# Tuning a minibinder against a Streptomyces restriction endonuclease

The target is a restriction endonuclease from Streptomyces: MAALTPPTSTRVEFLSLVEAVLAWEPQGPGVPDRDTVRDAVDQFTAHGRDLAAQLRALLGSCPTSSPQVACARATLREADWRLPLPPPLALPQAVLRAQNLGRLIEALHRAADLIQAEQTGATGRQAHPRACLPEDFT

The starting design is an 86-residue minibinder: MSEEERKEFLKLLKQFENKAREAKKLKKEIKKSGGKDEELENRLQFAIDHLEDIMLVLFSLAKQGGSEYEEYAIEIGKRYKELEKD

Predicted structure:
């Protein structure tokens, strides 16, 4: 029995919420109530802003481009564009918005993880980091 | 509909058009690849999600704006459905 006794809202709790939100149906007997959906939209929006800020900082300290850096910058541009959009008022539309934000949260987490892995490898491996791309894995 | 809401509607409509153009280009690239390029399909899904986010705001504003704005919303819905399919 895994109780959430220390509910420190962190990556684990947000990803668990994303999984639940992606399972919602916009209509039918299991549709979530309005307050639940609104809370998810608000939490994902705030968390997405934090993740975007983290990703921006990681990218600002990145030496130069790689395919992973280019993808991360594109994900960040999408977040900057989508996060400020006001939430829908109607419940089925708010469910769709929450689900779209959940996928954005997952993308931001993945982008940050990839950039951190590149930076950790580059800084902790050698002074001449030519092997920061998969093609140099020999 | 307030002046601020009207300005926001027009801004979002322009953003929808720009992103729809991107999604249309991605659909052409996917068709050329025979539908087997997972990266292109992921990029298309991202664009479709973005279009839906914009469209939902446009629908909400259009309910307050009367028949002129409802006509825009109908057209946006048609375009979204065409892009979401295939």
């Amino acid at each position: 029995m895994a109780a959430l006794t220390p509910p420190t809202s962190t990556r684990v709790e947000f990803l668990s919420l994303v999984e639940a939100v992606l399972a919602w149906e916009p209509q039918g007997p299991g549709v979530p109530d309005r307050d639940t959906v609104r809370d998810a939209v608000d939490q994902f929006t705030a968390h997405g802003r934090d993740l975007a800020a983290q990703l921006r900082a990681l990218l600002g300290s990145c030496p130069t481009s790689s395919p992973q850096v280019a993808c991360a910058r594109a994900t960040l541009r999408e977040a900057d564009w989508r996060l400020p959009l006001p939430p829908p008022l109607a419940l089925p539309q708010a469910v769709l918005r929450a689900q779209n934000l959940g996928r954005l949260i997952e993308a931001l987490h993945r982008a940050a993880d990839l950039i951190q892995a590149e930076q950790t490898g580059a800084t902790g491996r050698q002074a001449h980091p030519r092997a920061c791309l998969p093609e140099d894995f020999t | 509909m307030s002046e601020e809401e009207r300005k926001e509607f027009l801004k979002l409509l322009k953003q929808f058009e720009n992103k729809a153009r991107e999604a249309k280009k991605l659909k052409k690239e996917i068709k050329k690849s025979g539908g087997k390029d997972e990266e292109l399909e992921n990029r298309l899904q991202f664009a479709i999600d973005h279009l839906e986010d914009i469209m939902l705001v446009l629908f909400s504003l259009a309910k307050q704006g009367g028949s002129e704005y409802e006509e825009y919303a109908i057209e946006i819905g048609k375009r979204y459905k065409e892009l979401e399919k295939d």

Every structure and outcome here is a computed prediction, and none has been measured in the lab.

## 1. Positions 50 and 56

The first variant makes two swaps in the binder's second helix: H to Y at position 50 and L to Y at position 56. In the starting design, our first parent, H50 hydrogen-bonds to the target's E78 and rests against W81 and R82, while L56 contacts the target's P88 and Q93.

The variant ranks about the same, so the parent stays. Y50 keeps the same neighbours without the hydrogen bond, Y56 keeps only Q93, and the binder's V57 picks up the target's L85. Both tyrosines seem tolerated, although their effects could be cancelling.

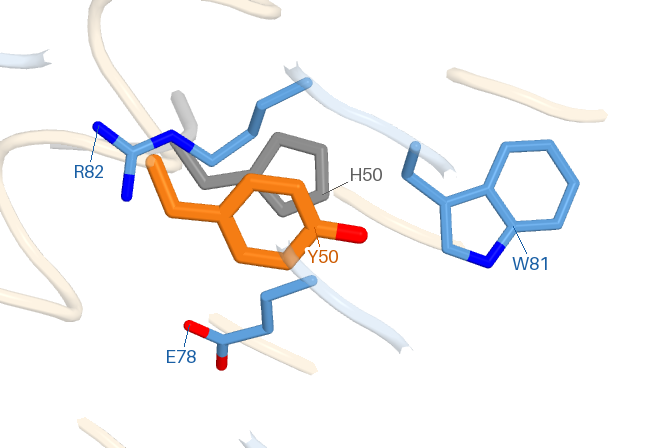
H to Y at position 50, with the old side chain in gray, the new one in orange, and target residues E78, W81 and R82 in blue. Dashes in these pictures mark polar contacts in a single prediction; some don't hold up in repeat predictions, and the text doesn't count them.

## 2. Positions 22 and 49

Next come E to D at position 22 and D to F at position 49. E22, in the first helix, sits near the like charge of the target's E78. D49, in the second, touches the target's N100 and forms a salt bridge with R103.

The pair is predicted to impair binding. D22 makes no lasting contact, and F49 lies against the target's N100, R103 and F137. The added surface probably fails to pay for the lost salt bridge.

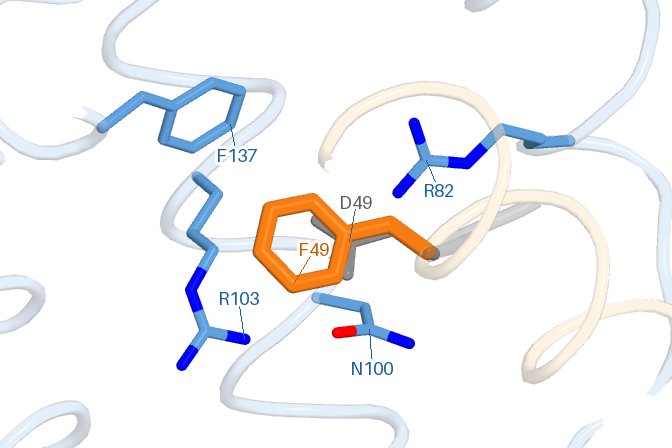
D to F at position 49, with target residues R82, N100, R103 and F137.

## 3. Positions 15, 49 and 52

This variant combines Q to L at position 15, D to E at position 49 and E to W at position 52. On the target, Q15 leans on W81, D49 pairs with R103, and E52 touches L96 while hydrogen-bonding to N100.

It ranks far worse, and the binder can no longer be placed reliably. Position 49 keeps its charge, so glutamate's extra length, tryptophan's bulk or the loss of Q15 could be responsible.

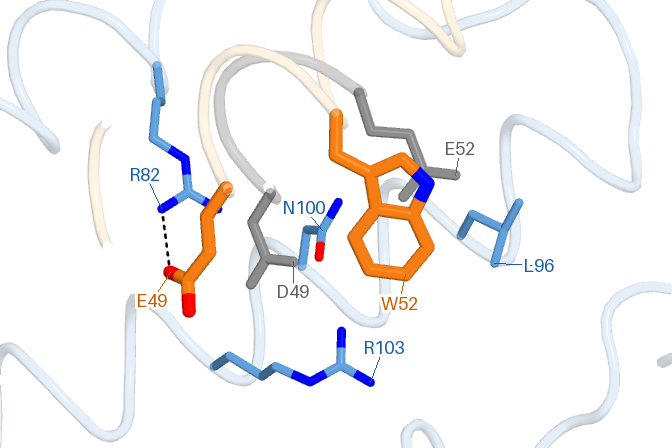
D to E at position 49 and E to W at position 52, with target residues R82, L96, N100 and R103.

## 4. Positions 15, 19 and 50

The swaps are Q to M at position 15, K to R at position 19 and H to Q at position 50. The old residues share one target patch: Q15 touches W81, K19 forms a salt bridge with E78, and H50 contacts both.

Predicted binding suffers badly. With the docking uncertain, there are no new contacts to read. One possibility is that glutamine cannot replace the flat histidine ring against W81 and R82.

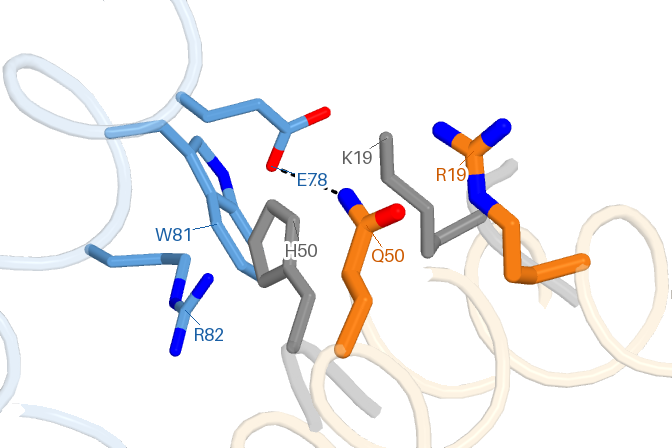
H to Q at position 50 and K to R at position 19, with target residues E78, W81 and R82.

## 5. Positions 46, 49 and 52

Here the second helix takes F to T at position 46, D to N at position 49 and E to D at position 52. F46 nestles among the target's T75, E78, L104 and A107, while D49 and E52 make polar links to its R103 and N100.

The result ranks worse, with no dependable placement. The swaps remove a ring, a charge and some reach, and any of these losses might matter.

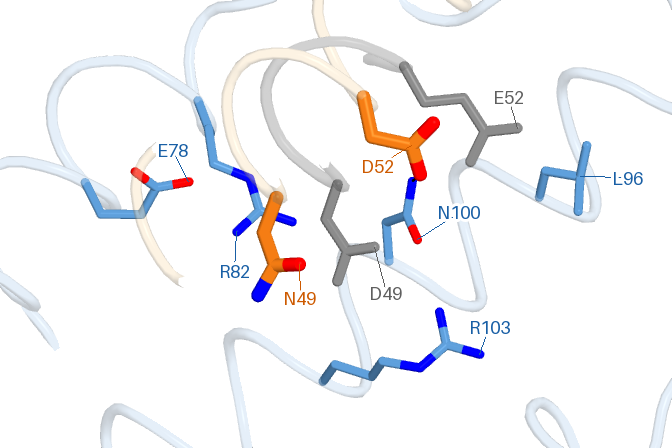
D to N at position 49 and E to D at position 52, with target residues including L96, N100 and R103.

## 6. Positions 53 and 60

This variant pairs D to Y at position 53 with S to I at position 60. D53 forms salt bridges with the target's R82 and R97 and a hydrogen bond with N100. S60 only grazes the target's L89.

These swaps are predicted to impair binding severely, and no clear complex emerges. D53 is the likelier loss, since a bulky, neutral tyrosine cannot balance the arginines' positive charge.

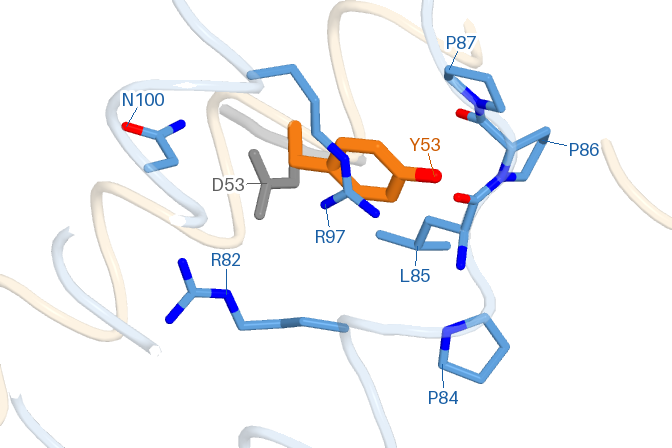
D to Y at position 53, overlaid on the parent's pose, with target residues including R82, R97 and N100.

## 7. Positions 46 and 49

Now we have F to W at position 46 and D to K at position 49. F46 occupies the patch around the target's L104 and A107, and D49 pairs with nearby R103.

The variant ranks worse, and its position on the target is unsettled. Lysine would bring a positive charge toward R103, which suggests repulsion, though the larger ring at 46 may also contribute.

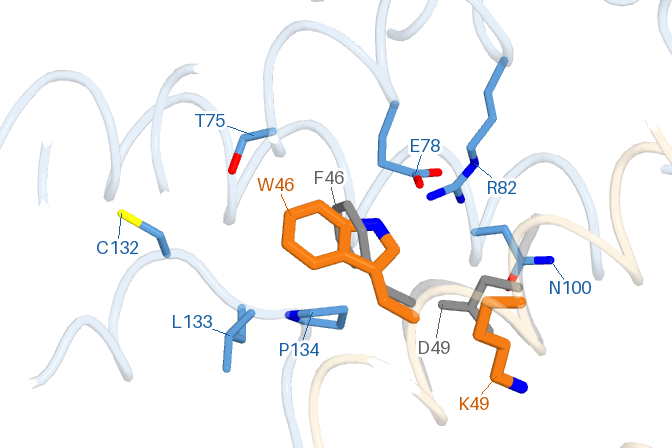
F to W at position 46 and D to K at position 49, with target residues including T75, E78, R82 and N100.

## 8. Positions 52 and 53

Two adjacent acids change: E to R at position 52 and D to L at position 53. Both hydrogen-bond to the target's N100 in the parent, and D53 also bridges R82 and R97.

A large drop in predicted binding follows, leaving no trustworthy arrangement to inspect. A plausible cause is that this stretch of helix becomes more positive while facing an arginine-rich surface.

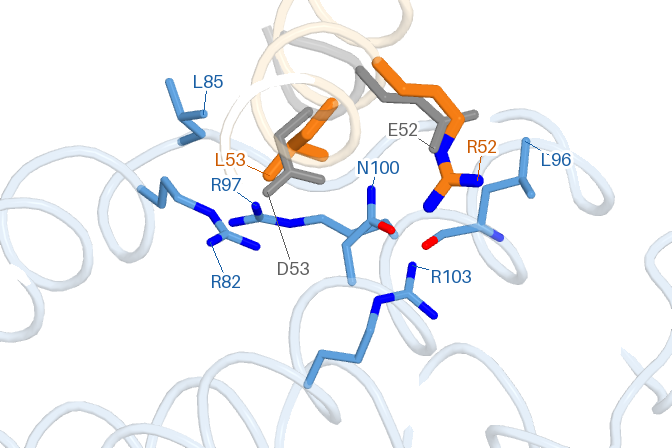
D to L at position 53 and E to R at position 52, overlaid on the parent's pose, with target residues including R82, R97 and N100.

## 9. Positions 12 and 46

The swaps here are L to I at position 12 and F to K at position 46. L12 just brushes the target's L85, whereas F46 sits against its T75, E78, L104 and A107.

This one ranks far worse and finds no convincing fit. Lysine is the stronger suspect, as it would put a charge on a partly hydrophobic patch near target arginines.

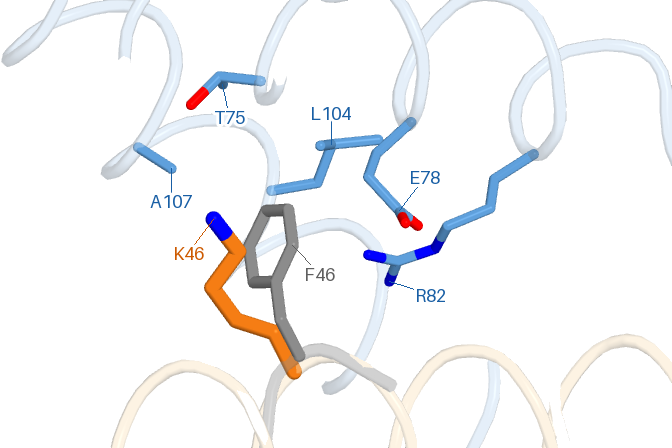
F to K at position 46, overlaid on the parent's pose, with target residues T75, E78, R82, L104 and A107.

## 10. Position 49

A single swap, D to N at position 49, alters the residue that touches the target's N100 and pairs with R103.

On its own, it is predicted to impair binding, and the placement becomes uncertain. Asparagine is nearly the same shape as aspartate but neutral, so the negative charge appears to be what counts.

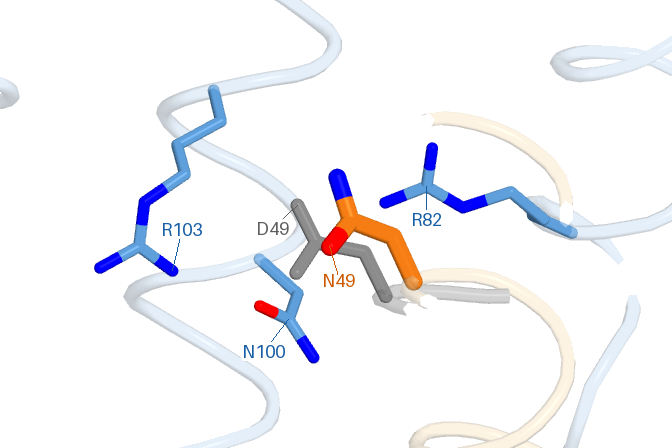
D to N at position 49, with target residues R82, N100 and R103.

## 11. Positions 12, 22 and 54

This variant carries L to F at position 12, E to Y at position 22 and I to P at position 54. L12 and I54 make only glancing contact with the target's L85, and E22 lies near its E78.

It ranks far below the parent, without a well-defined complex. Proline lacks the backbone hydrogen that a helix relies on, so it may distort the second helix right beside the binder's D53.

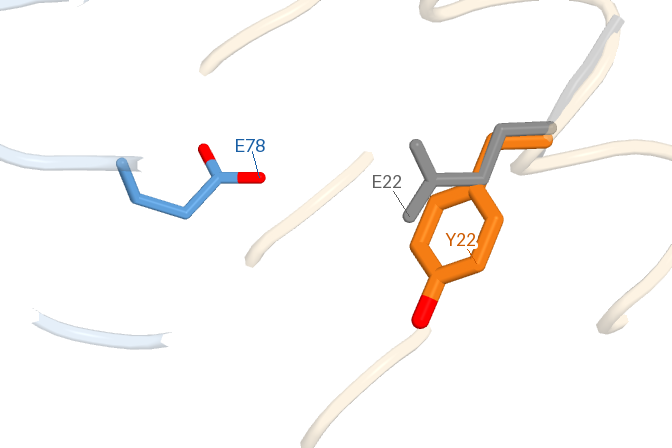
E to Y at position 22, overlaid on the parent's pose, with target residue E78.

## 12. Position 50

The only swap is H to W at position 50, where histidine hydrogen-bonds to the target's E78 and lies against W81 and R82.

Binding is predicted to weaken sharply, and the new contacts cannot be assigned. Since tyrosine is tolerated in variant 1 without that hydrogen bond, the likelier problem is the size and shape of tryptophan's double ring.

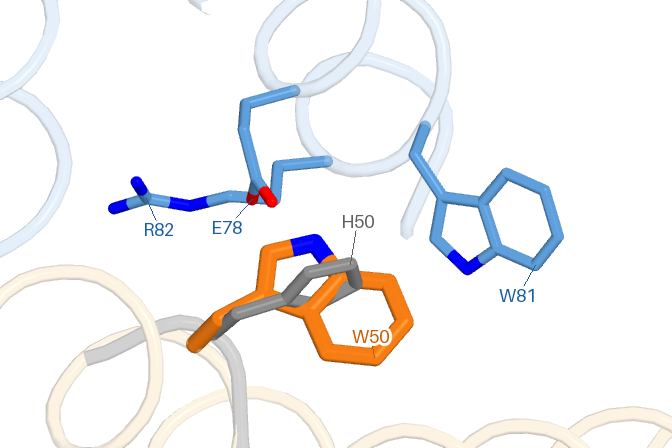
H to W at position 50, overlaid on the parent's pose, with target residues E78, W81 and R82.

## 13. Positions 50, 53 and 54

Three swaps come together: H to F at position 50, D to Y at position 53 and I to L at position 54. On the target, H50 meets E78, W81 and R82, D53 holds R82, R97 and N100, and I54 skims L85.

The combination ranks worse, and its docking is unreliable. As in variant 6, losing the charge at 53 is a reasonable explanation, though neither variant isolates it.

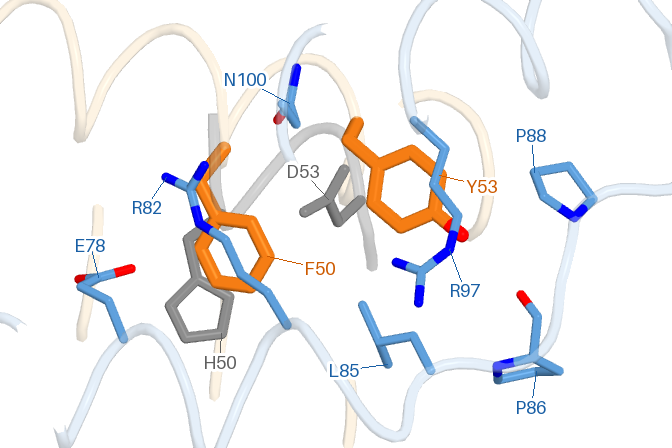
D to Y at position 53 and H to F at position 50, with target residues including E78, R82, R97 and N100.

## 14. Position 56

With the starting design still the parent, the swap is L to F at position 56. The leucine touches P88 in a target loop and Q93 in the helix that follows.

The variant ranks far better and becomes the parent. F56 keeps both contacts and adds the target's L96, while the binder's D53 loses some packing against N100. The ring probably fills this largely nonpolar site more fully. Tyrosine brings no such gain in variant 1, perhaps because of its hydroxyl or the accompanying swap at 50.

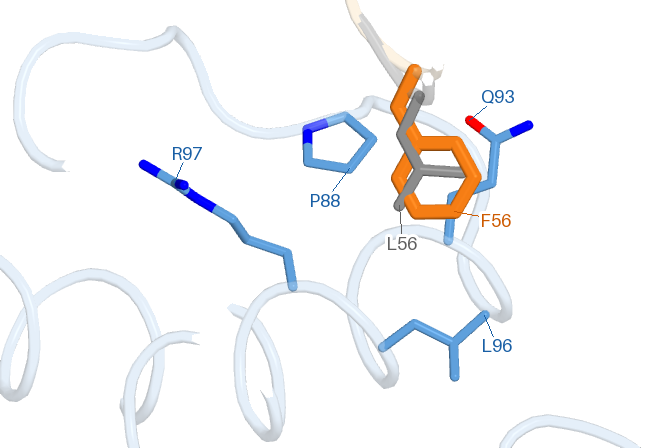
L to F at position 56, with target residues P88, Q93, L96 and R97.

## 15. Positions 15, 45 and 56

The new parent receives Q to N at position 15, Q to E at position 45 and F to I at position 56. On the target, Q15 now only grazes W81, Q45 rests against R103, and F56 meets P88, Q93 and L96.

Together, the swaps are predicted to impair binding greatly. N15 remains marginal, E45 loses steady contact despite a charge that could suit R103, and I56 lets go of Q93. This fits a preference for phenylalanine at 56, but position 45 may share the blame.

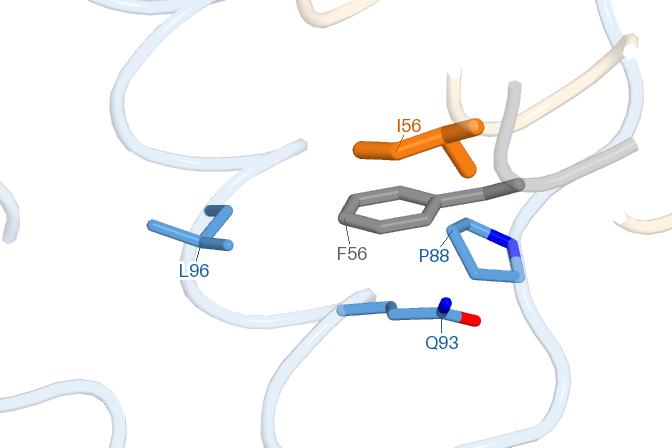
F to I at position 56, with target residues P88, Q93 and L96.

## 16. Positions 5 and 73

The swaps are E to T at position 5, in the first helix, and A to V at position 73, in the third. Neither old residue has a persistent contact with the target.

The ranking is essentially unchanged, and the parent stays. T5 and V73 also remain out of the interface, which likely explains why.

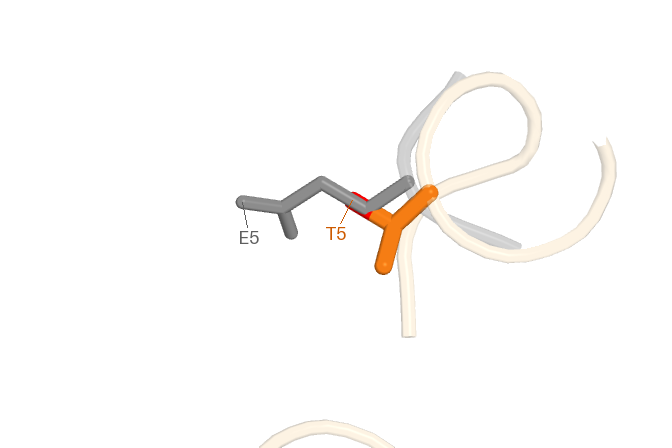
E to T at position 5, with no target residue close enough to draw.

## 17. Positions 52 and 60

This variant makes E to Q at position 52 and S to D at position 60. E52 touches the target's L96 and hydrogen-bonds to N100, while S60 has no regular partner in this parent.

The pair is predicted to improve binding, and both swaps carry forward. Q52 preserves the old contacts, so a charge seems unnecessary there. D60 settles against the target's L89 and hydrogen-bonds to its backbone, and the binder's F46 regains contact with the target's T75. Aspartate is a good acceptor for an exposed loop amide, which may explain the gain, although Q52 could also help.

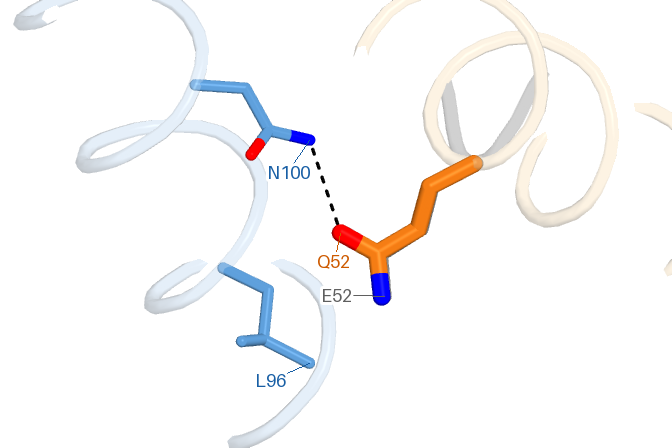
E to Q at position 52, with target residues L96 and N100.

## 18. Positions 42, 43 and 46

Near the start of the second helix come N to D at position 42, R to F at position 43 and F to Q at position 46. N42 brushes the target's R110, R43 has no stable contact, and F46 lies against the target's T75, E78 and A107.

This variant ranks better and replaces the parent. On the target, D42 forms a salt bridge with R110, F43 tucks against C71, A74 and L133, and Q46 hydrogen-bonds to R82 and the backbone of R103. The binder's E22 also gains contact with the target's F137.

No single swap can take the credit. Threonine, tryptophan and lysine at 46 all appear in variants that rank worse, so glutamine may have a particularly suitable reach and polarity, or its new neighbours may compensate for the missing ring.

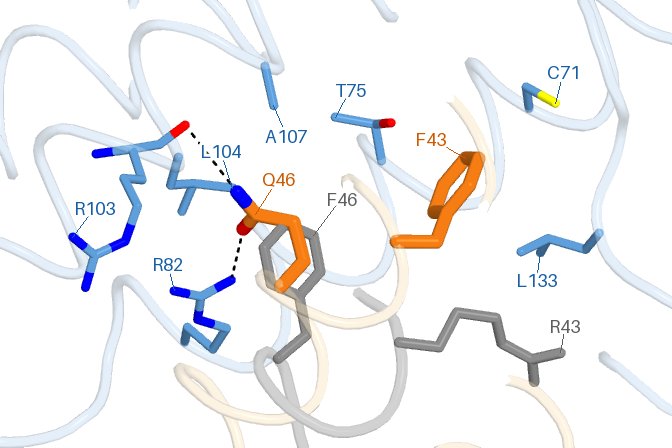
F to Q at position 46 and R to F at position 43, with target residues including C71, R82, R103 and L133.

## The resulting design

Variant 18 is the best overall and ranks far better than the start. It carries six new residues: D42, F43, Q46, Q52, F56 and D60.

Its sequence is: MSEEERKEFLKLLKQFENKAREAKKLKKEIKKSGGKDEELEDFLQQAIDHLQDIMFVLFDLAKQGGSEYEEYAIEIGKRYKELEKD

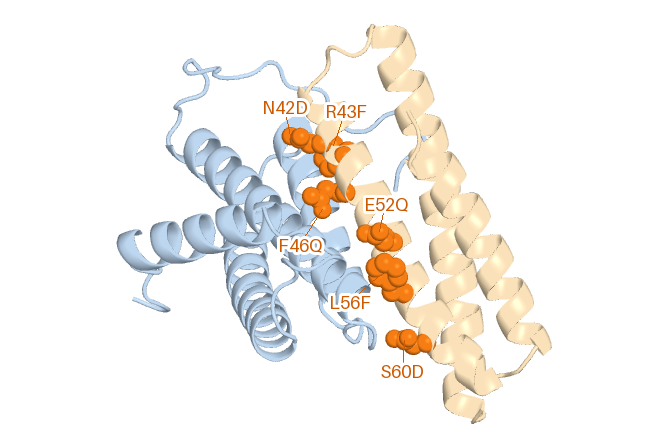
The whole final complex, with the target in pale blue, the binder in pale orange, and side chains that differ from the start as orange spheres.

## What this target wants

The predictions favor a second helix that presents acids to the target's arginines: D49 to R103, D53 to R82 and R97, and D42 to R110. The evidence is cleanest at 49, where even asparagine ranks worse.

They also favor phenylalanine on either side of this charged centre. F56, against the target's P88, Q93 and L96, gives the largest predicted gain, and F43 reaches a nonpolar patch around its A74 and L133. Hydrogen-bonding residues fit at binder positions 46, 50, 52 and 60, though Q46, Q52 and D60 appear only alongside other swaps. In the final model, the first helix adds support, with K19 pairing with the target's E78, and K25, L26 and E29 meeting the target loop that holds P134, D136 and F137.

The changes to avoid are removing the acid at 49 or placing tryptophan at 50. Combined swaps also argue against replacing D53, adding positive charge at 46, 49 or 52, and putting proline inside the second helix.